User: What surface of the target does this nanobody cover? The target is a DUF1579 domain-containing protein from Rhodanobacteraceae.

Target sequence: MKTCTLWRVILVATISFVAQNVAVAQSLNAPLLDRLTGTWVLRGDIAGKSVTHDIVAQWVLAHQYIQIHETSRSRTAAGAPEYDAIVYIGWNPDLKQYSCLWLDSTGGNGLVGTAFGHAESNPAELAFIWSGKNGDPSLSNTFAYDRATDSWRWTIDNIDKGRHRSFANVKLTRQ

Starting nanobody: QVQLQESGGGLVQPGGSLRLSCAASGTTSGWIFAGWYRQAPGKERELVASIFGAIFKEYAESVEGRFTISRDNVKNTLYLQMNSLKPEDTAMYYCRDFLSNSWGQGTQVTVSS

Computed backbone of the complex, before any changes:
């Protein structure tokens, strides 16, 4: 009878140790994206017009992606925001760069054929570039962090044959 | 893949009007960001107009007040209404979807008396 009691104690101890090491592996460690989280007011020019938008940026899905929700303060005649967007930023481990999925209220036929923008890792900016099948840049969407003021500058350019045309130049400040 | 096809070009007298259309087919993001470009012989291709969302429209200075970009999301079609046409508007006109970097094959606009 004495040998069965010792056998059961050893078995319980070994099972408990193995179960605790699996849950930690999926979080994205991205200090620059940590700086993007929070509630922001976006102000500046888009297509020559002064705008004010509200932004909420947060980590989602077990700290794997940043979600940005951007809404204009201006409204349509029907009372909806004139502009409403959800943007996801995540890491592409195969290409070793960030990917950006941009969804907004102007989408046509649902969630089909969405092209991704890509940005190389950088300590102070996210410079997303959209390119076609030939790899030629067509659109840039750059978030540049100013550490001294804890603010972001967001610029959008159209690109043709390496020539940039400014479309948007806005600043994000914490609310 | 997004495929784009322009139509509506042609020969017109100075002061006349044309409407260009760009039909999109295949997999698309719904025209989130789109534009019209033109290229005259011997010149660099230039942006004529762009549209982002429903409300953000931008024009080249040379066409502002005369041209209007618009779209119909139900028909998946981008438009360029061109009024008060001048000989200097003579060019091959191209539509572009910026996110996929897709171009149409072009439609010729010729303004001459």
């Amino acid at each position: 009878m004495k040998t069965c009691t010792l056998w059961r104690v050893i078995l319980v101890a070994t099972i408990s140790f193995v179960a605790q090491n699996v849950a930690v592996a999926q979080s994205l460690n991205a200090p620059l994206l940590d700086r993007l989280t929070g509630t922001w007011v976006l102000r500046g020019d888009i297509a020559g017009k002064s705008v004010t938008h509200d932004i909420v940026a947060q980590w989602v899905l077990a700290h794997q992606y940043i979600q940005i929700h951007e809404t204009s303060r201006s409204r349509t005649a029907a009372g909806a925001p004139e502009y409403d967007a959800i943007v996801y930023i995540g890491w592409n481990p195969d290409l070793k760069q960030y990917s950006c999925l941009w969804l907004d209220s102007t989408g046509g036929n649902g969630l089909v054929g969405t092209a991704f923008g890509h940005a190389e890792s950088n300590p102070a900016e996210l410079a997303f570039i959209w390119s076609g099948k030939n790899g030629d840049p067509s659109l840039s969407n750059t978030f540049a962090y100013d550490r001294a003021t804890d603010s972001w500058r967001w610029t959008i350019d159209n690109i043709d044959k390496g020539r940039h045309r400014s479309f948007a130049n806005v600043k994000l400040t914490r609310q | 893949q997004v495929q784009l096809q322009e139509s509506g070009g042609g020969l017109v007298q100075p002061g006349g009007s044309l409407r260009l259309s760009c039909a999109a087919s295949g997999t698309t993001s719904g025209w989130i960001f789109a534009g019209w470009y033109r290229q005259a012989p011997g010149k660099e291709r230039e942006l004529v107009a762009s549209i982002f969302g429903a409300i953000f429209k931008e024009y080249a200075e040379s066409v502002e007040g005369r041209f209007t970009i618009s779209r119909d999301n139900v028909k998946n079609t981008l438009y360029l209404q061109m009024n008060s046409l001048k000989p200097e508007d003579t060019a091959m006109y191209y539509c572009r979807d910026f996110l996929s970097n897709s171009w149409g094959q072009g439609t010729q606009v010729t303004v001459s008396s």

Model: It covers several strands and their adjoining loops, where the target's Y83, W102, L139 and F167 lie among charged residues such as D104, D160 and R165. All structures and binding outcomes here are computed, and none is an experimental measurement. Numbering runs sequentially along each chain, without an antibody scheme.

User: As a first step, does Y59->F in the binder's CDR2 improve the fit?

Model: No, predicted binding is about unchanged. Either ring only grazes the target's R165, so the hydroxyl seems to contribute little.

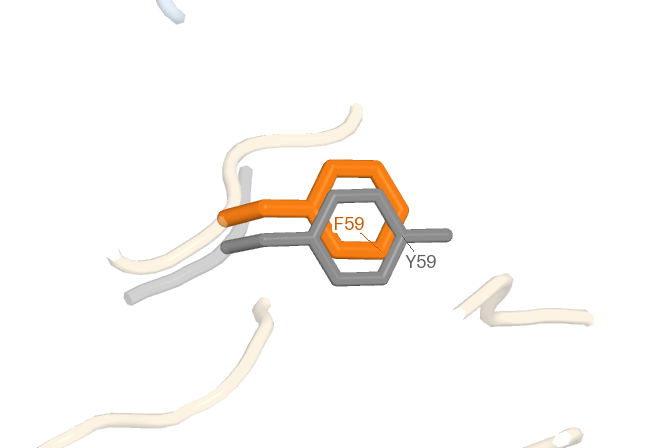
Y59->F, with no target residue near enough to draw; close-ups show old side chains gray, new ones orange and target residues blue. Dashes in these pictures mark polar contacts in a single prediction; the discussion ignores those that don't recur across predictions.

User: Is R96->I in CDR3 worth pursuing?

Model: No, predicted binding is far worse. Arginine rests against the target's S138 and hydrogen-bonds to the backbone of I159. Isoleucine is shorter and cannot make that bond, which may explain why the variant has no reliable pose.

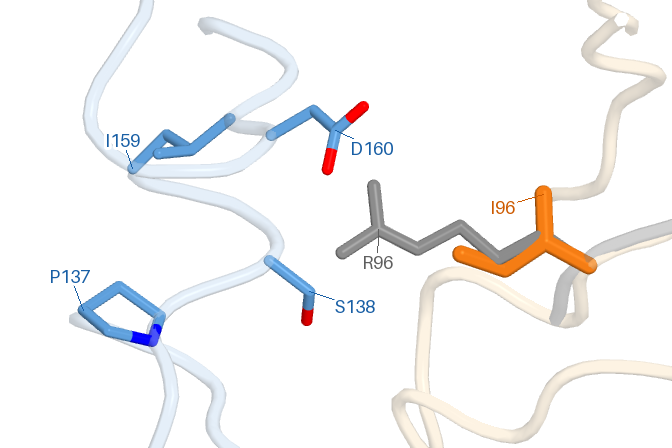
R96->I, laid onto the earlier pose, with target P137, S138, I159 and D160.

User: Would I32->A in CDR1 bind less well than the starting design?

Model: No, it is predicted to bind better and becomes the best design so far. Isoleucine presses on the target's D104, whereas alanine touches G108. The binder's G53 gains a backbone hydrogen bond to target T106 and its I55 meets target Y83, though its N101 leaves target G132. Removing greasy bulk beside an aspartate may let the loops settle closer.

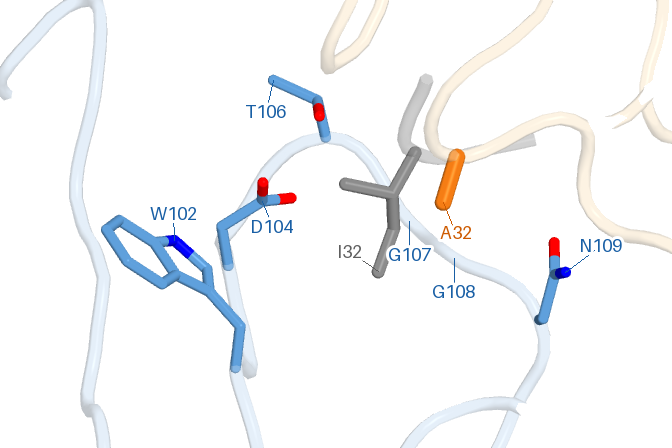
I32->A, with target W102, D104 and T106 to N109.

User: Would adding G53->A in CDR2 change binding?

Model: Yes, predicted binding strengthens, and this mutation is kept too. Glycine's backbone bond to the target's T106 gives way to packing against Y83 and T106. The methyl probably fills a small gap.

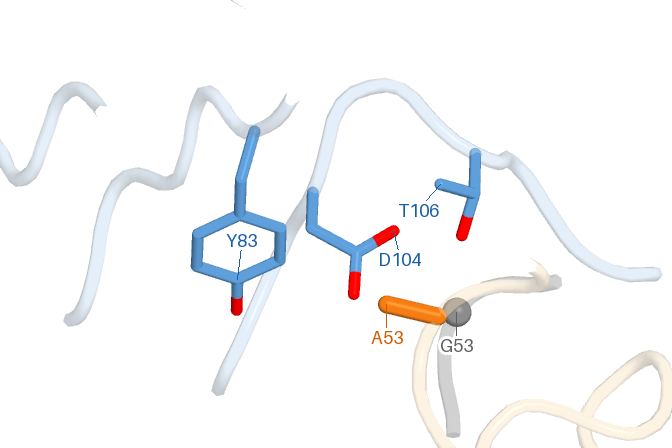
G53->A, with target Y83, D104 and T106.

User: Does A53->D improve complementarity there?

Model: No, modelled binding worsens. Aspartate keeps both contacts and hydrogen-bonds to the target's T106, but brings negative charge near D104. Repulsion may contribute, as may lost packing of binder A54 on target T106 and binder I55 on target Y83.

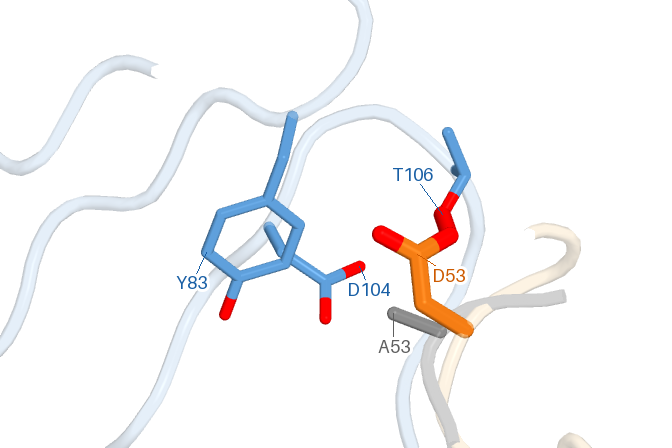
A53->D, with target Y83, D104 and T106.

User: Is Y59->H worth pursuing?

Model: Not for binding, which is predicted to stay about level. Histidine skims the target's R165 just as tyrosine does, suggesting again that this position is peripheral.

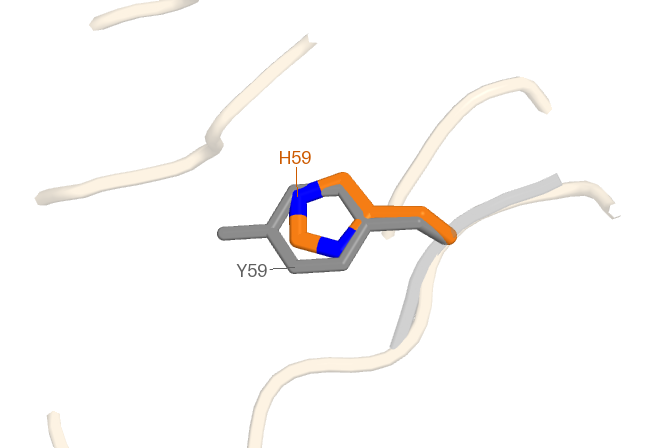
Y59->H, with no target residue near enough to draw.

User: Would A53->T bind less well than the best design so far?

Model: Yes, less well in the prediction. Threonine retains the target's Y83 and T106, touches D104 and hydrogen-bonds to T106, while binder I55 replaces A54 against that residue. Since neutral threonine and charged aspartate both lose, size may matter beyond charge. Alanine stays.

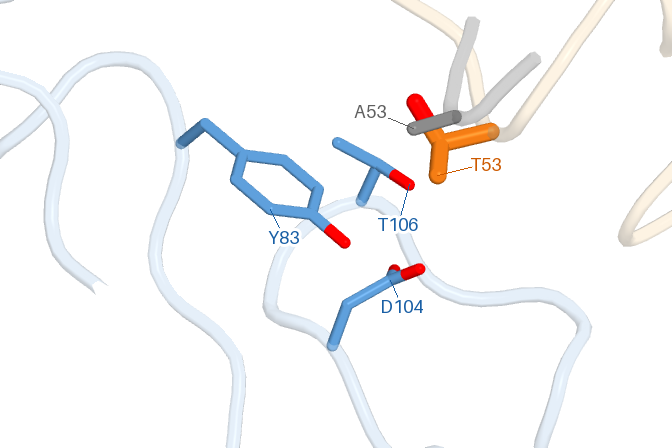
A53->T, with target Y83, D104 and T106.

User: Would F33->S in CDR1 make any difference?

Model: Yes, predicted binding is far weaker, with no dependable pose. Phenylalanine lies against the target's L139, I156 and F167, a hydrophobic patch that small, polar serine probably cannot cover.

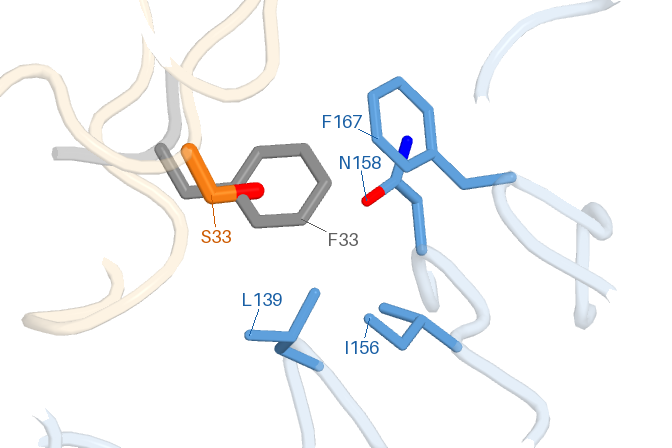
F33->S, with target L139, I156, N158 and F167.

User: Does T28->N in CDR1 improve the fit?

Model: No, computed binding is essentially unchanged. Threonine brushes the target's N109 and V112, while asparagine hydrogen-bonds to N109 through side chain and backbone. Such bonds may merely replace bonds to water.

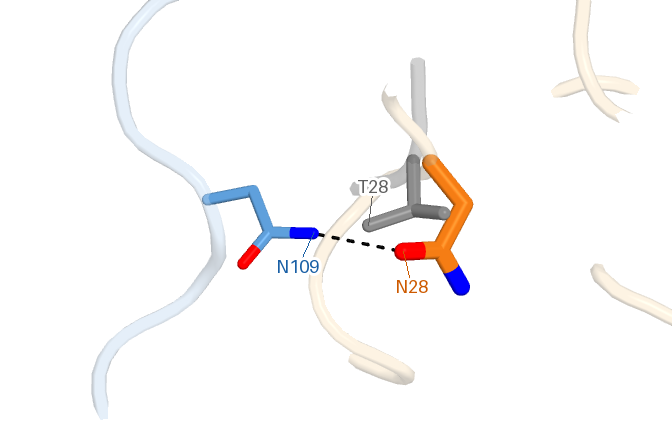
T28->N, with target N109.

User: Is F98->Y in CDR3 worth pursuing?

Model: Not for binding, where the prediction hardly moves. Both residues make a backbone hydrogen bond to the target's S138 and lie against L139 and N158. Tyrosine adds packing on S138, but the shared ring and backbone seem to do the work.

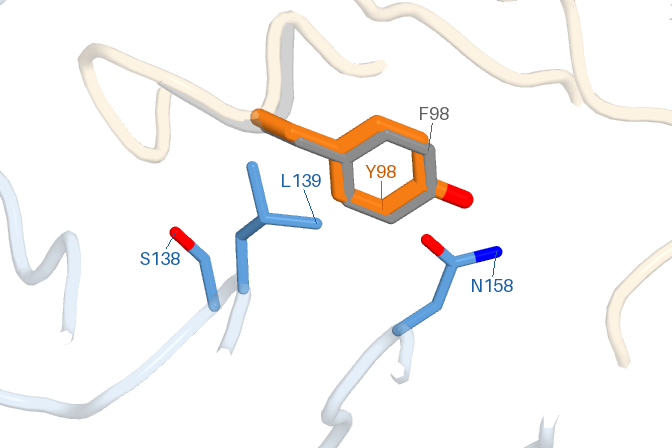
F98->Y, with target S138, L139 and N158.

User: Would S29->L in CDR1 bind less well?

Model: Yes, predicted binding drops. Serine scarcely reaches the target's G108 and N109, whereas leucine sits against G107, G108 and G110, with a backbone hydrogen bond to G108. These added contacts do not explain the loss.

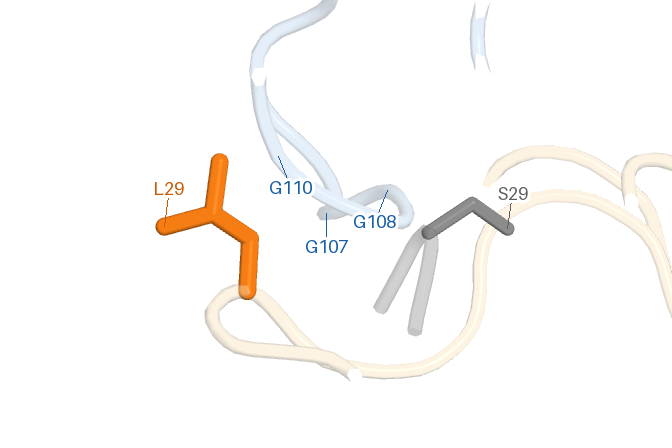
S29->L, the old binder laid onto the new pose, with target G107, G108 and G110.

User: Would E58->A in CDR2 change binding?

Model: Yes, it is predicted to bind more strongly and becomes the best design so far. Glutamate's original salt bridge with the target's R165 is already absent before this step, leaving its charge against nonpolar A47 and F167. Alanine keeps those contacts, probably at less cost in displaced water. The binder's L47, S50 and F98 also gain packing on target N158, F167 and S138, respectively.

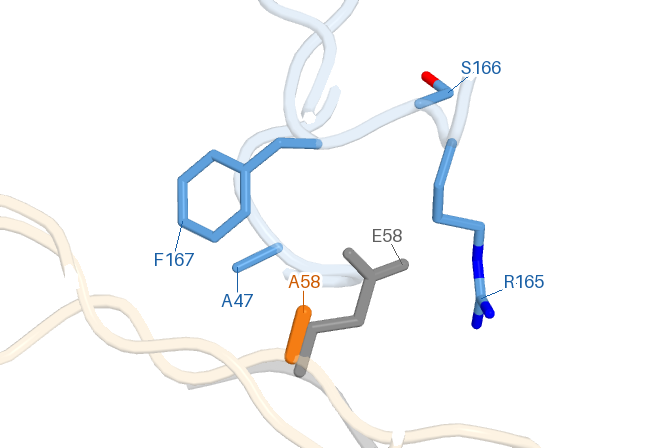
E58->A, with target A47, R165, S166 and F167.

User: Does F33->L improve complementarity?

Model: No, modelled binding is far worse. Leucine still touches the target's L139 and F167 but loses I156 and N158, and the binder's I55, F98 and N101 also lose packing. Hydrophobicity alone appears insufficient.

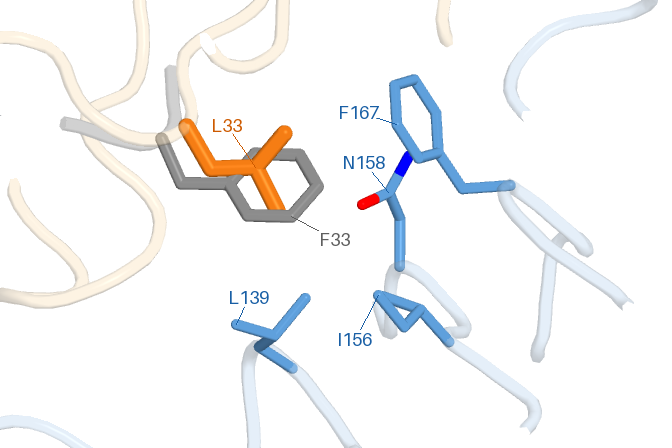
F33->L, with target L139, I156, N158 and F167.

User: Is A58->V worth pursuing?

Model: No, it is expected to bind worse. Valine meets the same target residues, A47 and F167, and binder S50 gains a hydrogen bond to target N158. The contacts show no clear cause, though with glutamate also trailing alanine, space may be tight.

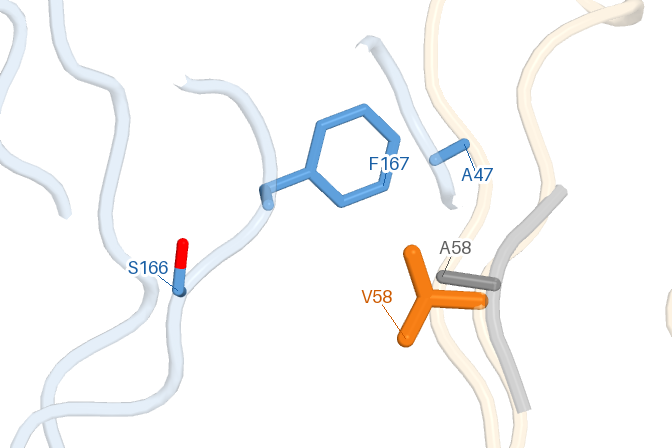
A58->V, with target A47, S166 and F167.

User: Would A32->Y bind less well than the best design so far?

Model: Yes, the prediction is weaker. Alanine by now only grazes the target's G108 and N109. Tyrosine hydrogen-bonds to Y83, W102 and D104 and presses against the latter two, but binder I55 loses target E82 and binder R71 loses its bond to target T106. As with isoleucine, bulk here may disturb neighboring contacts.

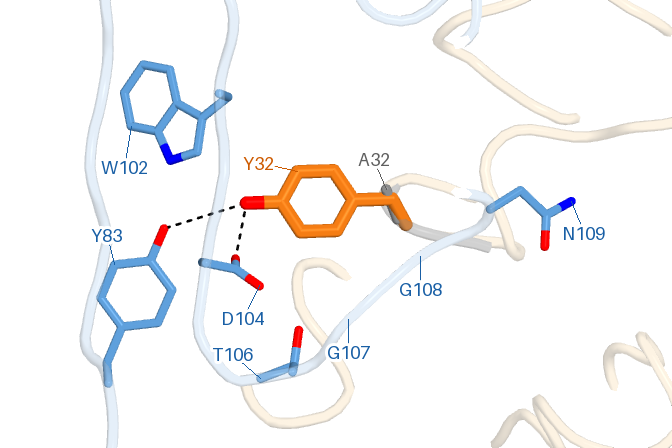
A32->Y, with target Y83, W102, D104 and T106 to N109.

User: Would F33->W make any difference?

Model: Yes, computed binding is far weaker. Tryptophan keeps the target's L139, I156 and F167 but loses N158, while binder F98 leaves target L139 and binder N101 stops packing on target S131. Smaller and larger replacements both lose, suggesting that the patch suits phenylalanine's particular shape.

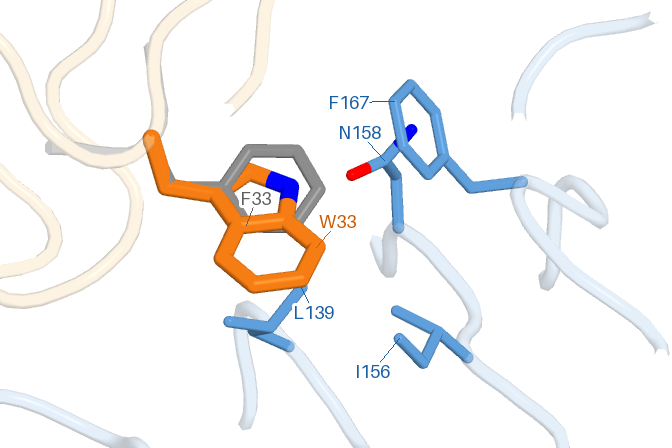
F33->W, with target L139, I156, N158 and F167.

User: Does G30->L in CDR1 improve the fit?

Model: No, predicted binding stays about the same. Like glycine, leucine hardly reaches the target's G108 and N109. Binder A53 loses its packing on target T106, at no evident cost.

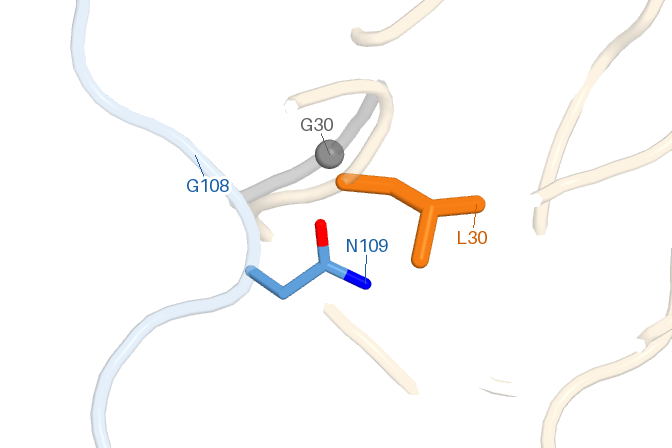
G30->L, with target G108 and N109.

User: Is N101->S in CDR3 worth pursuing?

Model: Not for binding, which is modelled as about equal. Serine keeps the packing on the target's S131 and the hydrogen bond to D136's backbone, but loses the bond to S131 and the contact with S138. A new salt bridge between binder R96 and target D136 may compensate.

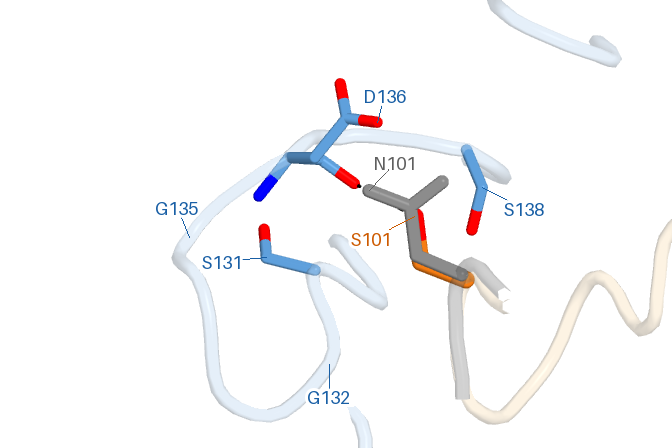
N101->S, with target S131, G132, G135, D136 and S138.

User: Which design is best overall?

Model: The one combining I32->A, G53->A and E58->A. It is predicted to bind far better than the start, with a confidently modelled interface.

Final sequence: QVQLQESGGGLVQPGGSLRLSCAASGTTSGWAFAGWYRQAPGKERELVASIFAAIFKAYAESVEGRFTISRDNVKNTLYLQMNSLKPEDTAMYYCRDFLSNSWGQGTQVTVSS

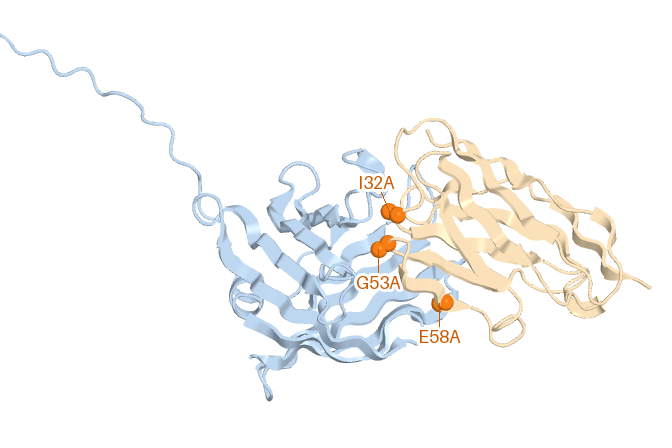
The final complex, target pale blue and binder pale orange, with the side chains that differ from the start as orange spheres.

User: What does this target want from a binder?

Model: The predictions favor phenylalanine at binder position 33, covering the target's L139, I156, N158 and F167, and arginine at 96, reaching the backbone of target I159. Every replacement tried at either position carries a large predicted cost. Position 98 accepts phenylalanine or tyrosine.

The model also places the binder's F52 and F56 against target Y83 and F167, and pairs framework E44 and R45 with target R163 and D160, although no step tests these residues.

At binder positions 32, 53 and 58, the predictions favor alanine, while 28, 30, 59 and 101 tolerate the changes tried. They argue against larger side chains at the alanine sites, leucine at 29 and negative charge near the target's D104, and against assuming that an extra hydrogen bond improves predicted binding.